# Substitutions in a minibinder against nucleoid-associated protein A9A59_1986

The binder covers a largely hydrophobic surface of the bacterial nucleoid-associated protein A9A59_1986, made up of an exposed strand edge, a proline-containing turn and loop, and one face of a helix.

Target sequence: MAKGSGNNRYLRRAGGGLPGRSSMGGGNALAQAQELLAKAQAELAAATVEGTAGGGAVRVTMSGEQKILGIRLEPEVVDPDDVEMLQDLIMAAIADATQKAAELQQKSFGAITGGLGLPGLGLG

Starting binder: SSKEALESLFLLFEKAVDQGAEFILTEETYERLAEILDEFEEGRDDDEARDKTEEVREKMESFRNN

This is the structural model for those sequences.
Amino acid sequence: MAKGSGNNRYLRRAGGGLPGRSSMGGGNALAQAQELLAKAQAELAAATVEGTAGGGAVRVTMSGEQKILGIRLEPEVVDPDDVEMLQDLIMAAIADATQKAAELQQKSFGAITGGLGLPGLGLG
Amino acid sequence: SSKEALESLFLLFEKAVDQGAEFILTEETYERLAEILDEFEEGRDDDEARDKTEEVREKMESFRNN
């Protein structure tokens, strides 16, 4: 399998001929990238965020995958004569938690994708 | 409306219970939530709503002393 795919010499023999001196082996870089993504997904599943509303009287805990894990309600927002307010506050806390989970996801995957010059991890 | 809000809260509580969410409630909070659930049951006249409301109530009651 020696015909290097013709990418080594056909372009230009100019000095920039090997910016992709990936030296580290593309196959290993791909496996490392897959492992990092799998690890990030597992960390997100284990991570938690908290959304709040009503000055903290409603708190919703979510996983980084946006699964609702807990709901904390203070009595001051639970008024049988104003159920619309309670609904609004809980939905606001859920929206807040959901946004935080999305930001955590962006940070986790953004750090991996923004920091990787796939397939070349050997940037030095 | 109050009826639409009650239905939305019931669905939200049911979803949270189905996901295994924990409710962190004081005794006073539980009592107020129970009153809301009672109003929901009174506004519904079917066995399915009663069964689902009872499931939600049982889960909330299990957490009220934590």

All structures and outcomes here are model-based predictions, untested by experiment.

The binder has 66 residues, and every target residue discussed is numbered 67 or higher. The binder's first helix lies against the target helix from Val83 to Ile94, its short strand pairs with the target's Leu69 to Leu73, and its second helix covers Pro75, Val78 and Pro80.

## Alanine 21 to methionine, glutamate 35 to arginine

Changing alanine 21 to methionine and glutamate 35 to arginine decreases predicted affinity. Ala21, in the loop before the binder's strand, rests on the target's Ile68 and Leu69. Methionine also reaches Gly70 and Ile71, while Arg35 gives up a marginal contact with Pro80. Elsewhere, Gln19 and Ile24 lose hydrogen bonds to the target backbone and Ser8 leaves Gln87, suggesting that the extra bulk disturbs the fit. The starting design stays.

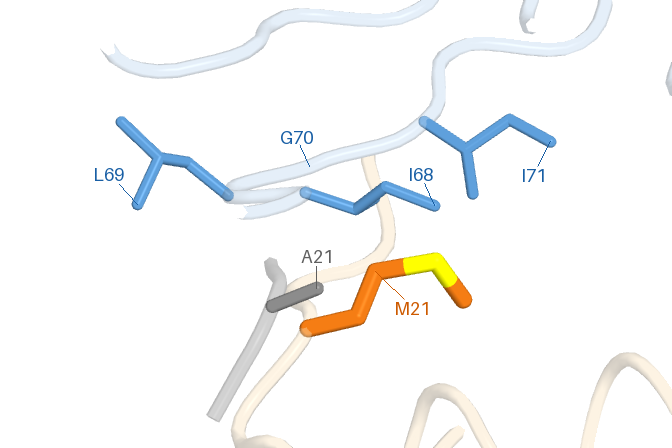
Alanine 21 to methionine beside target residues Ile68 to Ile71, with the old side chain gray, the new one orange and target residues blue. These views use one predicted model apiece and draw its polar contacts as dashes; the text counts only contacts that most of the models share.

## Serine 1 to leucine, glutamate 28 to isoleucine

With serine 1 to leucine and glutamate 28 to isoleucine, computed binding falls far below the running best. Ser1 had made a backbone hydrogen bond to the target's Glu84, and Glu28, in the second helix, lay against Pro75. The variant cannot be placed reliably, so neither substitution can be singled out, and both are dropped.

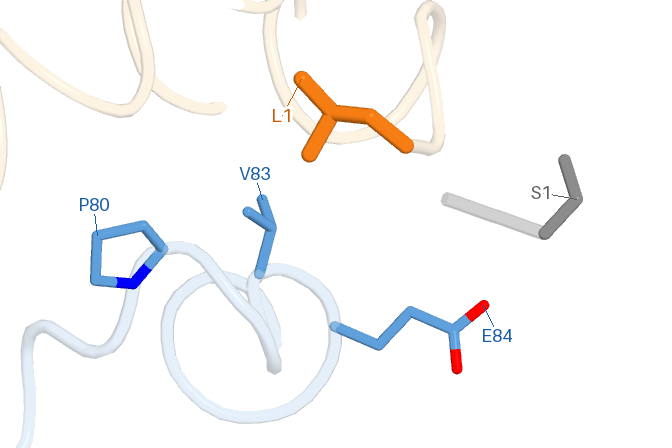
Serine 1 to leucine, laid onto the earlier pose, near the target's Pro80, Val83 and Glu84.

## Lysine 52 to arginine

The binder with lysine 52 to arginine is predicted to be stronger than the running best. This position is in the third helix, and neither side chain makes a lasting contact with the target, so the interface does not explain the gain. Arg52 is carried forward.

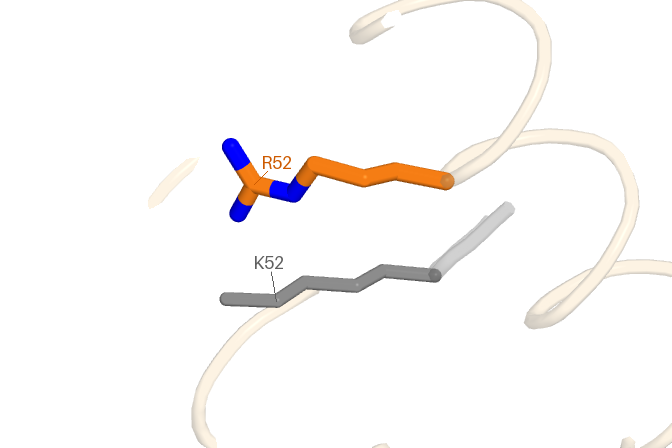
Lysine 52 to arginine, with no target residue close enough to draw.

## Isoleucine 24 to histidine, tyrosine 30 to phenylalanine

Given isoleucine 24 to histidine and tyrosine 30 to phenylalanine, the binder is expected to bind much as before. His24 keeps the backbone hydrogen bonds to the target's Ile71 and Leu73 and still lies against Arg72. Main-chain pairing can accommodate different side chains, which may explain the tolerance. Neither residue at position 30 steadily touches the target. The running best is unchanged.

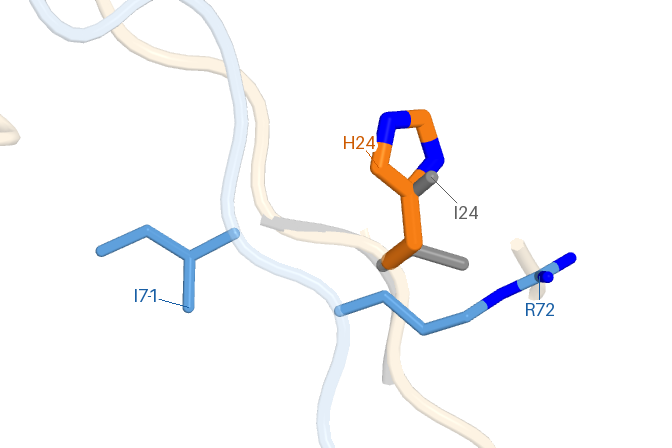
Isoleucine 24 to histidine beside the target's Ile71 and Arg72.

## Alanine 21 to glutamine, glutamate 35 to aspartate

Substituting alanine 21 to glutamine and glutamate 35 to aspartate sharply lowers predicted affinity, and no dependable pose emerges. Glutamine would bring a larger, polar group to the target's Ile68 and Leu69, while aspartate shortens a side chain that rested on Pro80. Either could contribute, and neither is kept.

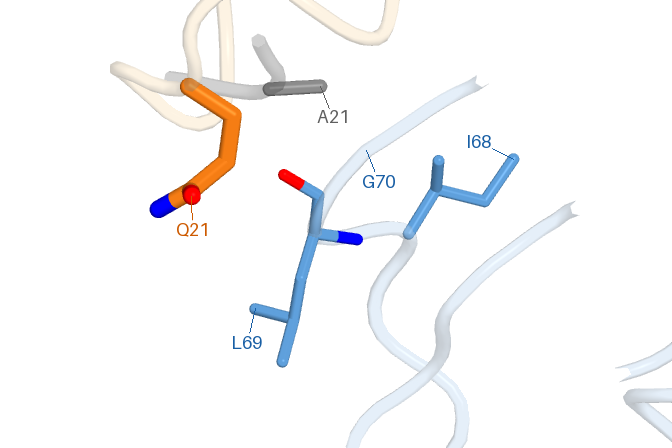
Alanine 21 to glutamine near the target's Ile68, Leu69 and Gly70.

## Glutamate 22 to leucine

Against the running best, glutamate 22 to leucine is unfavorable for computed binding. Leu22 retains the backbone bonds to the target's Leu69 and Ile71, but further along the strand Ile24 loses its bond to Leu73. The side chain may therefore influence how the strand sits, even though the pairing runs through the main chain. Glu22 stays.

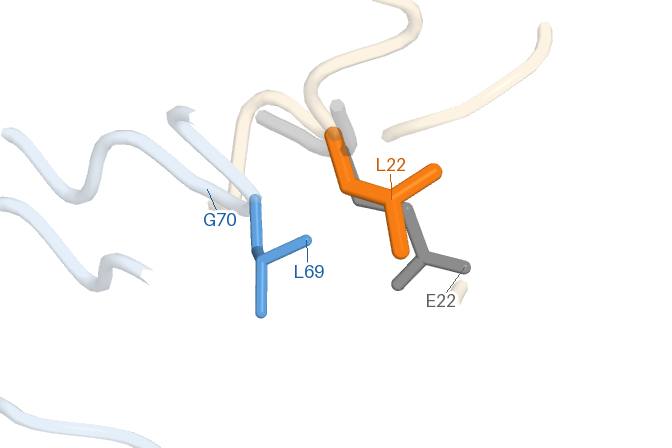
Glutamate 22 to leucine beside the target's Leu69 and Gly70.

## Serine 1 to histidine, glutamate 28 to methionine

Serine 1 to histidine with glutamate 28 to methionine gives a weaker predicted binder. Met28 preserves the contact with the target's Pro75, but His1 loses the bond to Glu84. Ser2 now touches Glu84, while Ala5 leaves Val83 and Leu9 leaves Gln87, which suggests that the first helix has shifted. The pair is set aside.

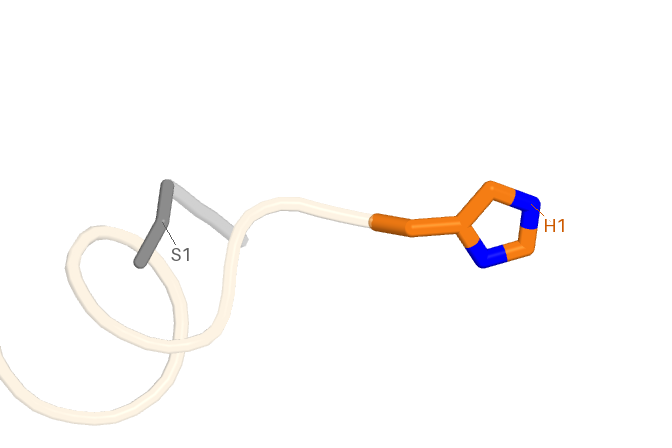
Serine 1 to histidine, with the old binder laid onto the new pose and no target residue close enough to draw.

## Isoleucine 36 to threonine

After isoleucine 36 to threonine, the binder is expected to bind far less readily. From the second helix, Ile36 touches both Pro80 and Val83 of the target, whereas threonine reaches only Pro80. Both residues are beta-branched, so the likely cost is lost hydrocarbon and a hydroxyl placed in a nonpolar patch. Ile36 is retained.

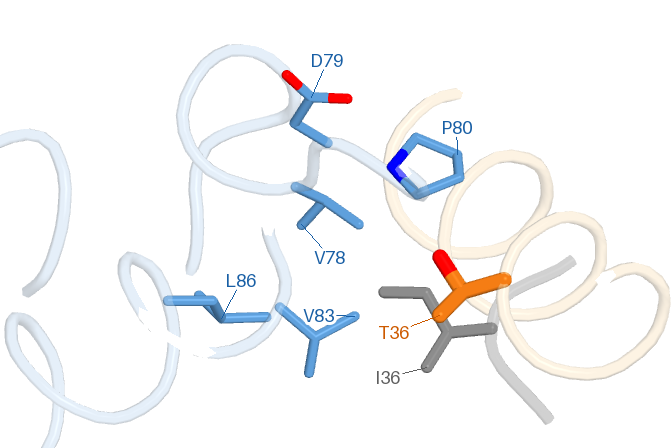
Isoleucine 36 to threonine among the target's Val78, Pro80, Val83 and Leu86.

## Phenylalanine 13 to tyrosine

Changing phenylalanine 13 to tyrosine greatly decreases predicted affinity. Phe13, in the first helix, sits against the target's Ile90. Tyrosine does not hold that contact, and the binder's Leu25 also comes away from Leu73. The added hydroxyl probably finds neither room nor a polar partner here. Phe13 stays.

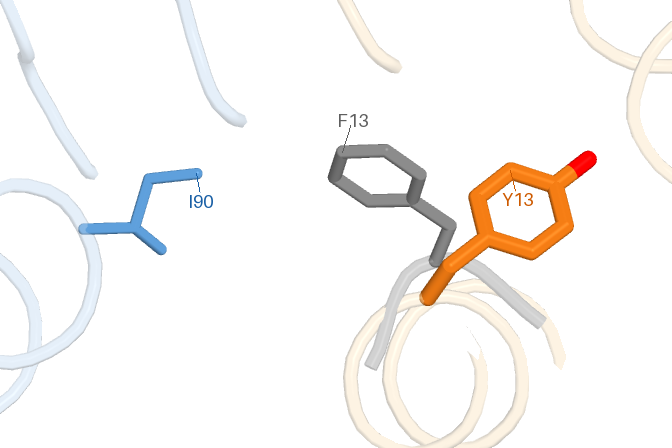
Phenylalanine 13 to tyrosine beside the target's Ile90.

## Glutamine 19 to tyrosine, threonine 29 to histidine

Glutamine 19 to tyrosine plus threonine 29 to histidine is strongly negative for computed binding. In the running best, Gln19 only grazes the target's Lys67 and Ile68, while Thr29 lies against Leu73 and hydrogen bonds to its backbone. A ring may crowd that close approach, but the variant's placement is too uncertain to tell. Both are discarded.

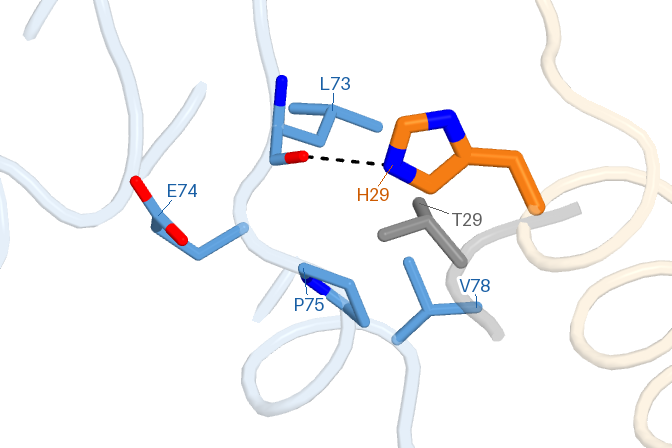
Threonine 29 to histidine near the target's Leu73, Glu74, Pro75 and Val78.

## Alanine 21 to asparagine, glutamate 39 to tyrosine

The binder with alanine 21 to asparagine and glutamate 39 to tyrosine is predicted to be much weaker, with no reliable pose. Ala21 had touched the target's Ile68 and Leu69, and Glu39 just brushed Pro80. Every larger residue tried at position 21 has accompanied a loss, hinting at limited space, though always alongside another substitution. Neither change is kept.

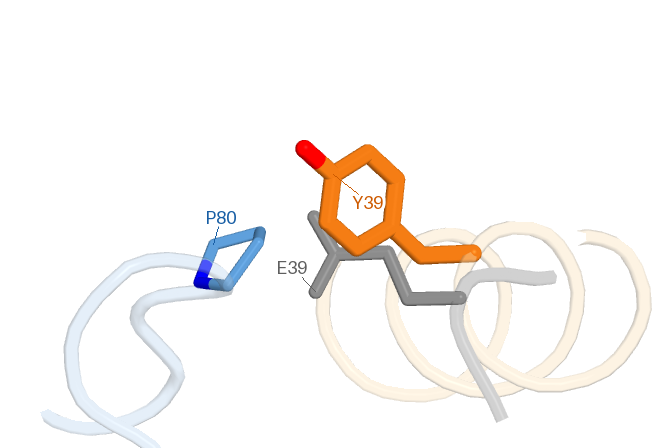
Glutamate 39 to tyrosine, laid onto the earlier pose, near the target's Pro80.

## Serine 2 to glutamate, phenylalanine 13 to alanine

With serine 2 to glutamate and phenylalanine 13 to alanine, the binder is expected to bind much less readily, and its position is unresolved. Ser2 had made a backbone hydrogen bond to the target's Glu84, which a glutamate could repel. Alanine removes the ring that covered Ile90. Both are plausible costs, and the running best stands.

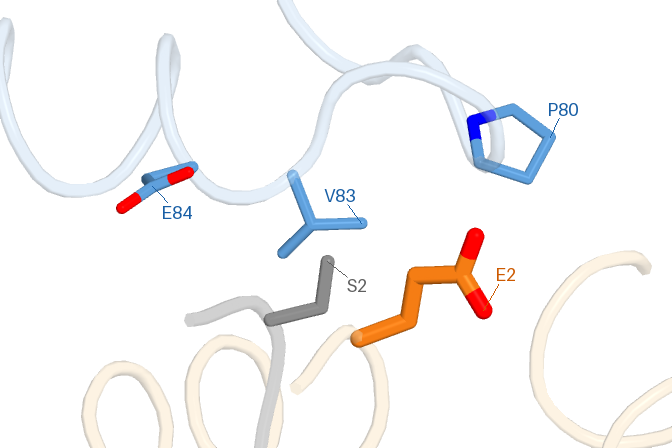
Serine 2 to glutamate near the target's Pro80, Val83 and Glu84.

## Glutamate 35 to aspartate, isoleucine 36 to leucine

Together, glutamate 35 to aspartate and isoleucine 36 to leucine reduce predicted affinity. Asp35 no longer reaches the target's Pro80. Leu36 keeps Pro80 but exchanges Val83 for Val78, and Ile24 loses its backbone bond to Leu73. As with threonine, the Val83 contact is gone, so shape may matter as well as hydrophobicity. The pair is dropped.

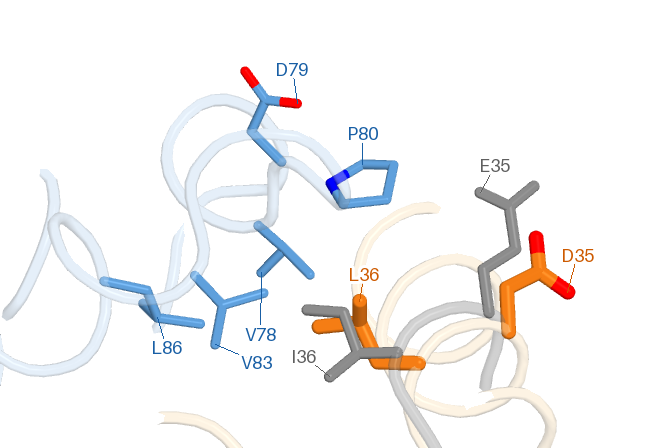
Isoleucine 36 to leucine and glutamate 35 to aspartate near the target's Val78, Pro80 and Val83.

## Leucine 12 to isoleucine, threonine 29 to alanine

Compared with the running best, leucine 12 to isoleucine with threonine 29 to alanine is positive for computed binding. Position 12 keeps the target's Ile90 and trades Ile94 for Met91. Ala29 gives up threonine's hydrogen bond and packing with Leu73, resting on Pro75 instead. A small, helix-favoring residue may settle better there, although the two effects cannot be separated. Both are carried forward.

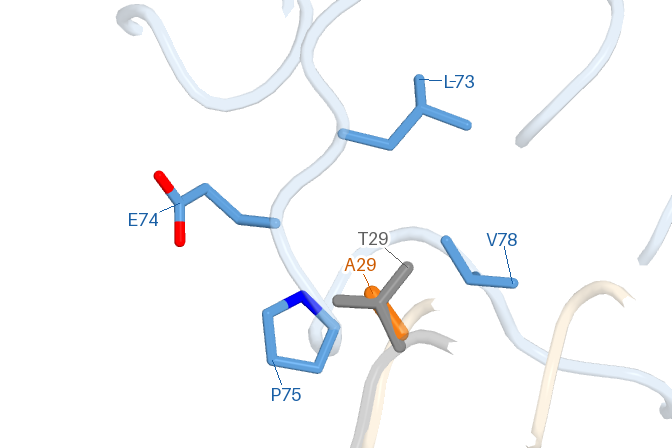
Threonine 29 to alanine near the target's Leu73, Glu74, Pro75 and Val78.

## Serine 1 to tyrosine, arginine 32 to tyrosine

Serine 1 to tyrosine and arginine 32 to tyrosine yield a far weaker predicted binder. Tyr1 touches the target's Val83 but loses the bond to Glu84. Tyr32 still lies on Val78 and Pro80, yet lacks arginine's hydrogen bond to the Pro75 backbone. Ala5 also leaves Val83, and Ser8 loses a bond to Gln87. Aromatic packing apparently cannot replace these polar anchors, and neither tyrosine is kept.

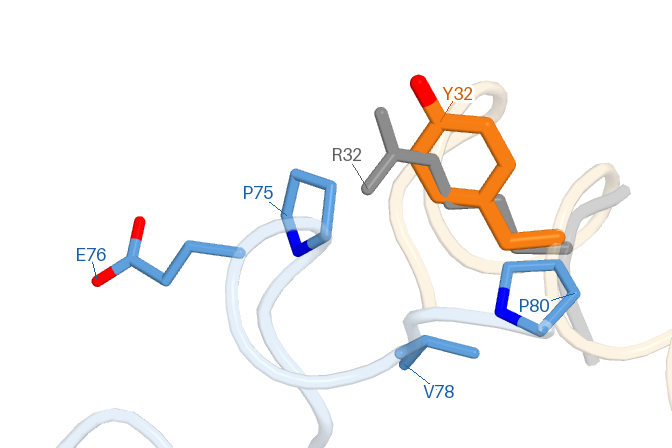
Arginine 32 to tyrosine near the target's Pro75, Glu76, Val78 and Pro80.

## Isoleucine 24 to histidine, glutamate 39 to methionine

Carrying isoleucine 24 to histidine and glutamate 39 to methionine, the binder is expected to bind more readily. His24 again preserves the strand pairing and the contact with the target's Arg72. Glu39 sat near the like-charged Asp81, whereas methionine is neutral and lies against Pro80. That is a plausible source of the gain, though Met39 is never tried alone. Both are carried forward.

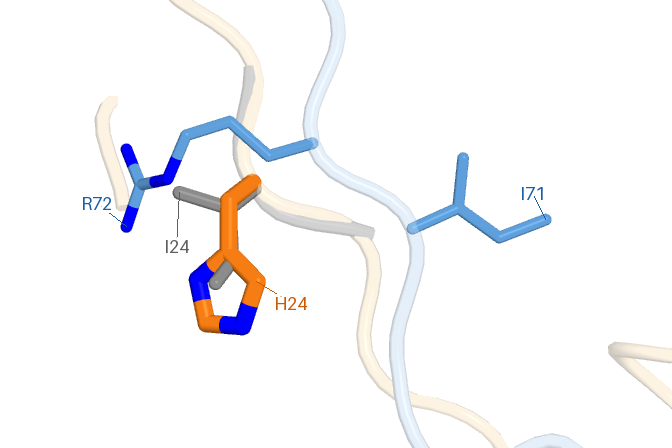
Isoleucine 24 to histidine alongside the target's Ile71 and Arg72.

## Glutamate 4 to alanine, asparagine 66 to glutamine

Changing glutamate 4 to alanine and asparagine 66 to glutamine leaves predicted affinity about the same. Neither position, in the first helix or at the C terminus, steadily contacts the target before or after. Neither substitution is adopted.

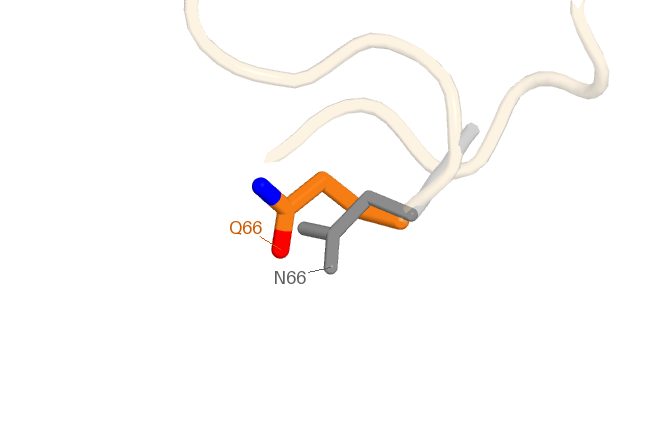
Asparagine 66 to glutamine, with no target residue close enough to draw.

## The final design

The best design overall adds Ile12, His24, Ala29, Met39 and Arg52 to the starting sequence. It is predicted to bind far better than the start, with a confidently modelled interface.

Final binder: SSKEALESLFLIFEKAVDQGAEFHLTEEAYERLAEILDMFEEGRDDDEARDRTEEVREKMESFRNN

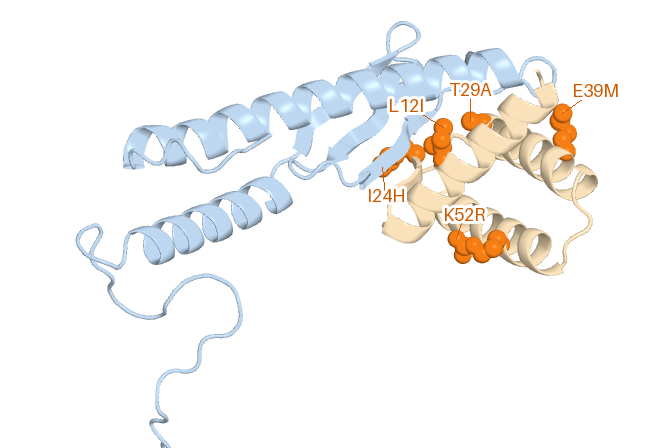
The final complex, with the target pale blue, the binder pale orange and side chains that differ from the start as orange spheres.

## What this target wants

The predictions favor hydrophobic side chains of particular shapes: Phe13 on the target's Ile90, and Ile36 across Pro80 and Val83. Single substitutions adding polarity at either position are very costly. Ala5, Leu6, Leu9 and Ile12 complete the cover of the target helix.

Along the target's strand edge, they favor intact backbone pairing through binder positions 22 and 24, with glutamate rather than leucine at 22 and either isoleucine or histidine at 24.

Evidence from paired substitutions is less certain. It points to small residues at positions 21 and 29, serines at the N terminus beside the target's Glu84, Arg32 bonding to the backbone at Pro75, and Glu35 and neutral Met39 against Pro80. The models suggest avoiding bulk at positions 1, 21 and 29, and negative charge close to the target's Asp81 or Glu84.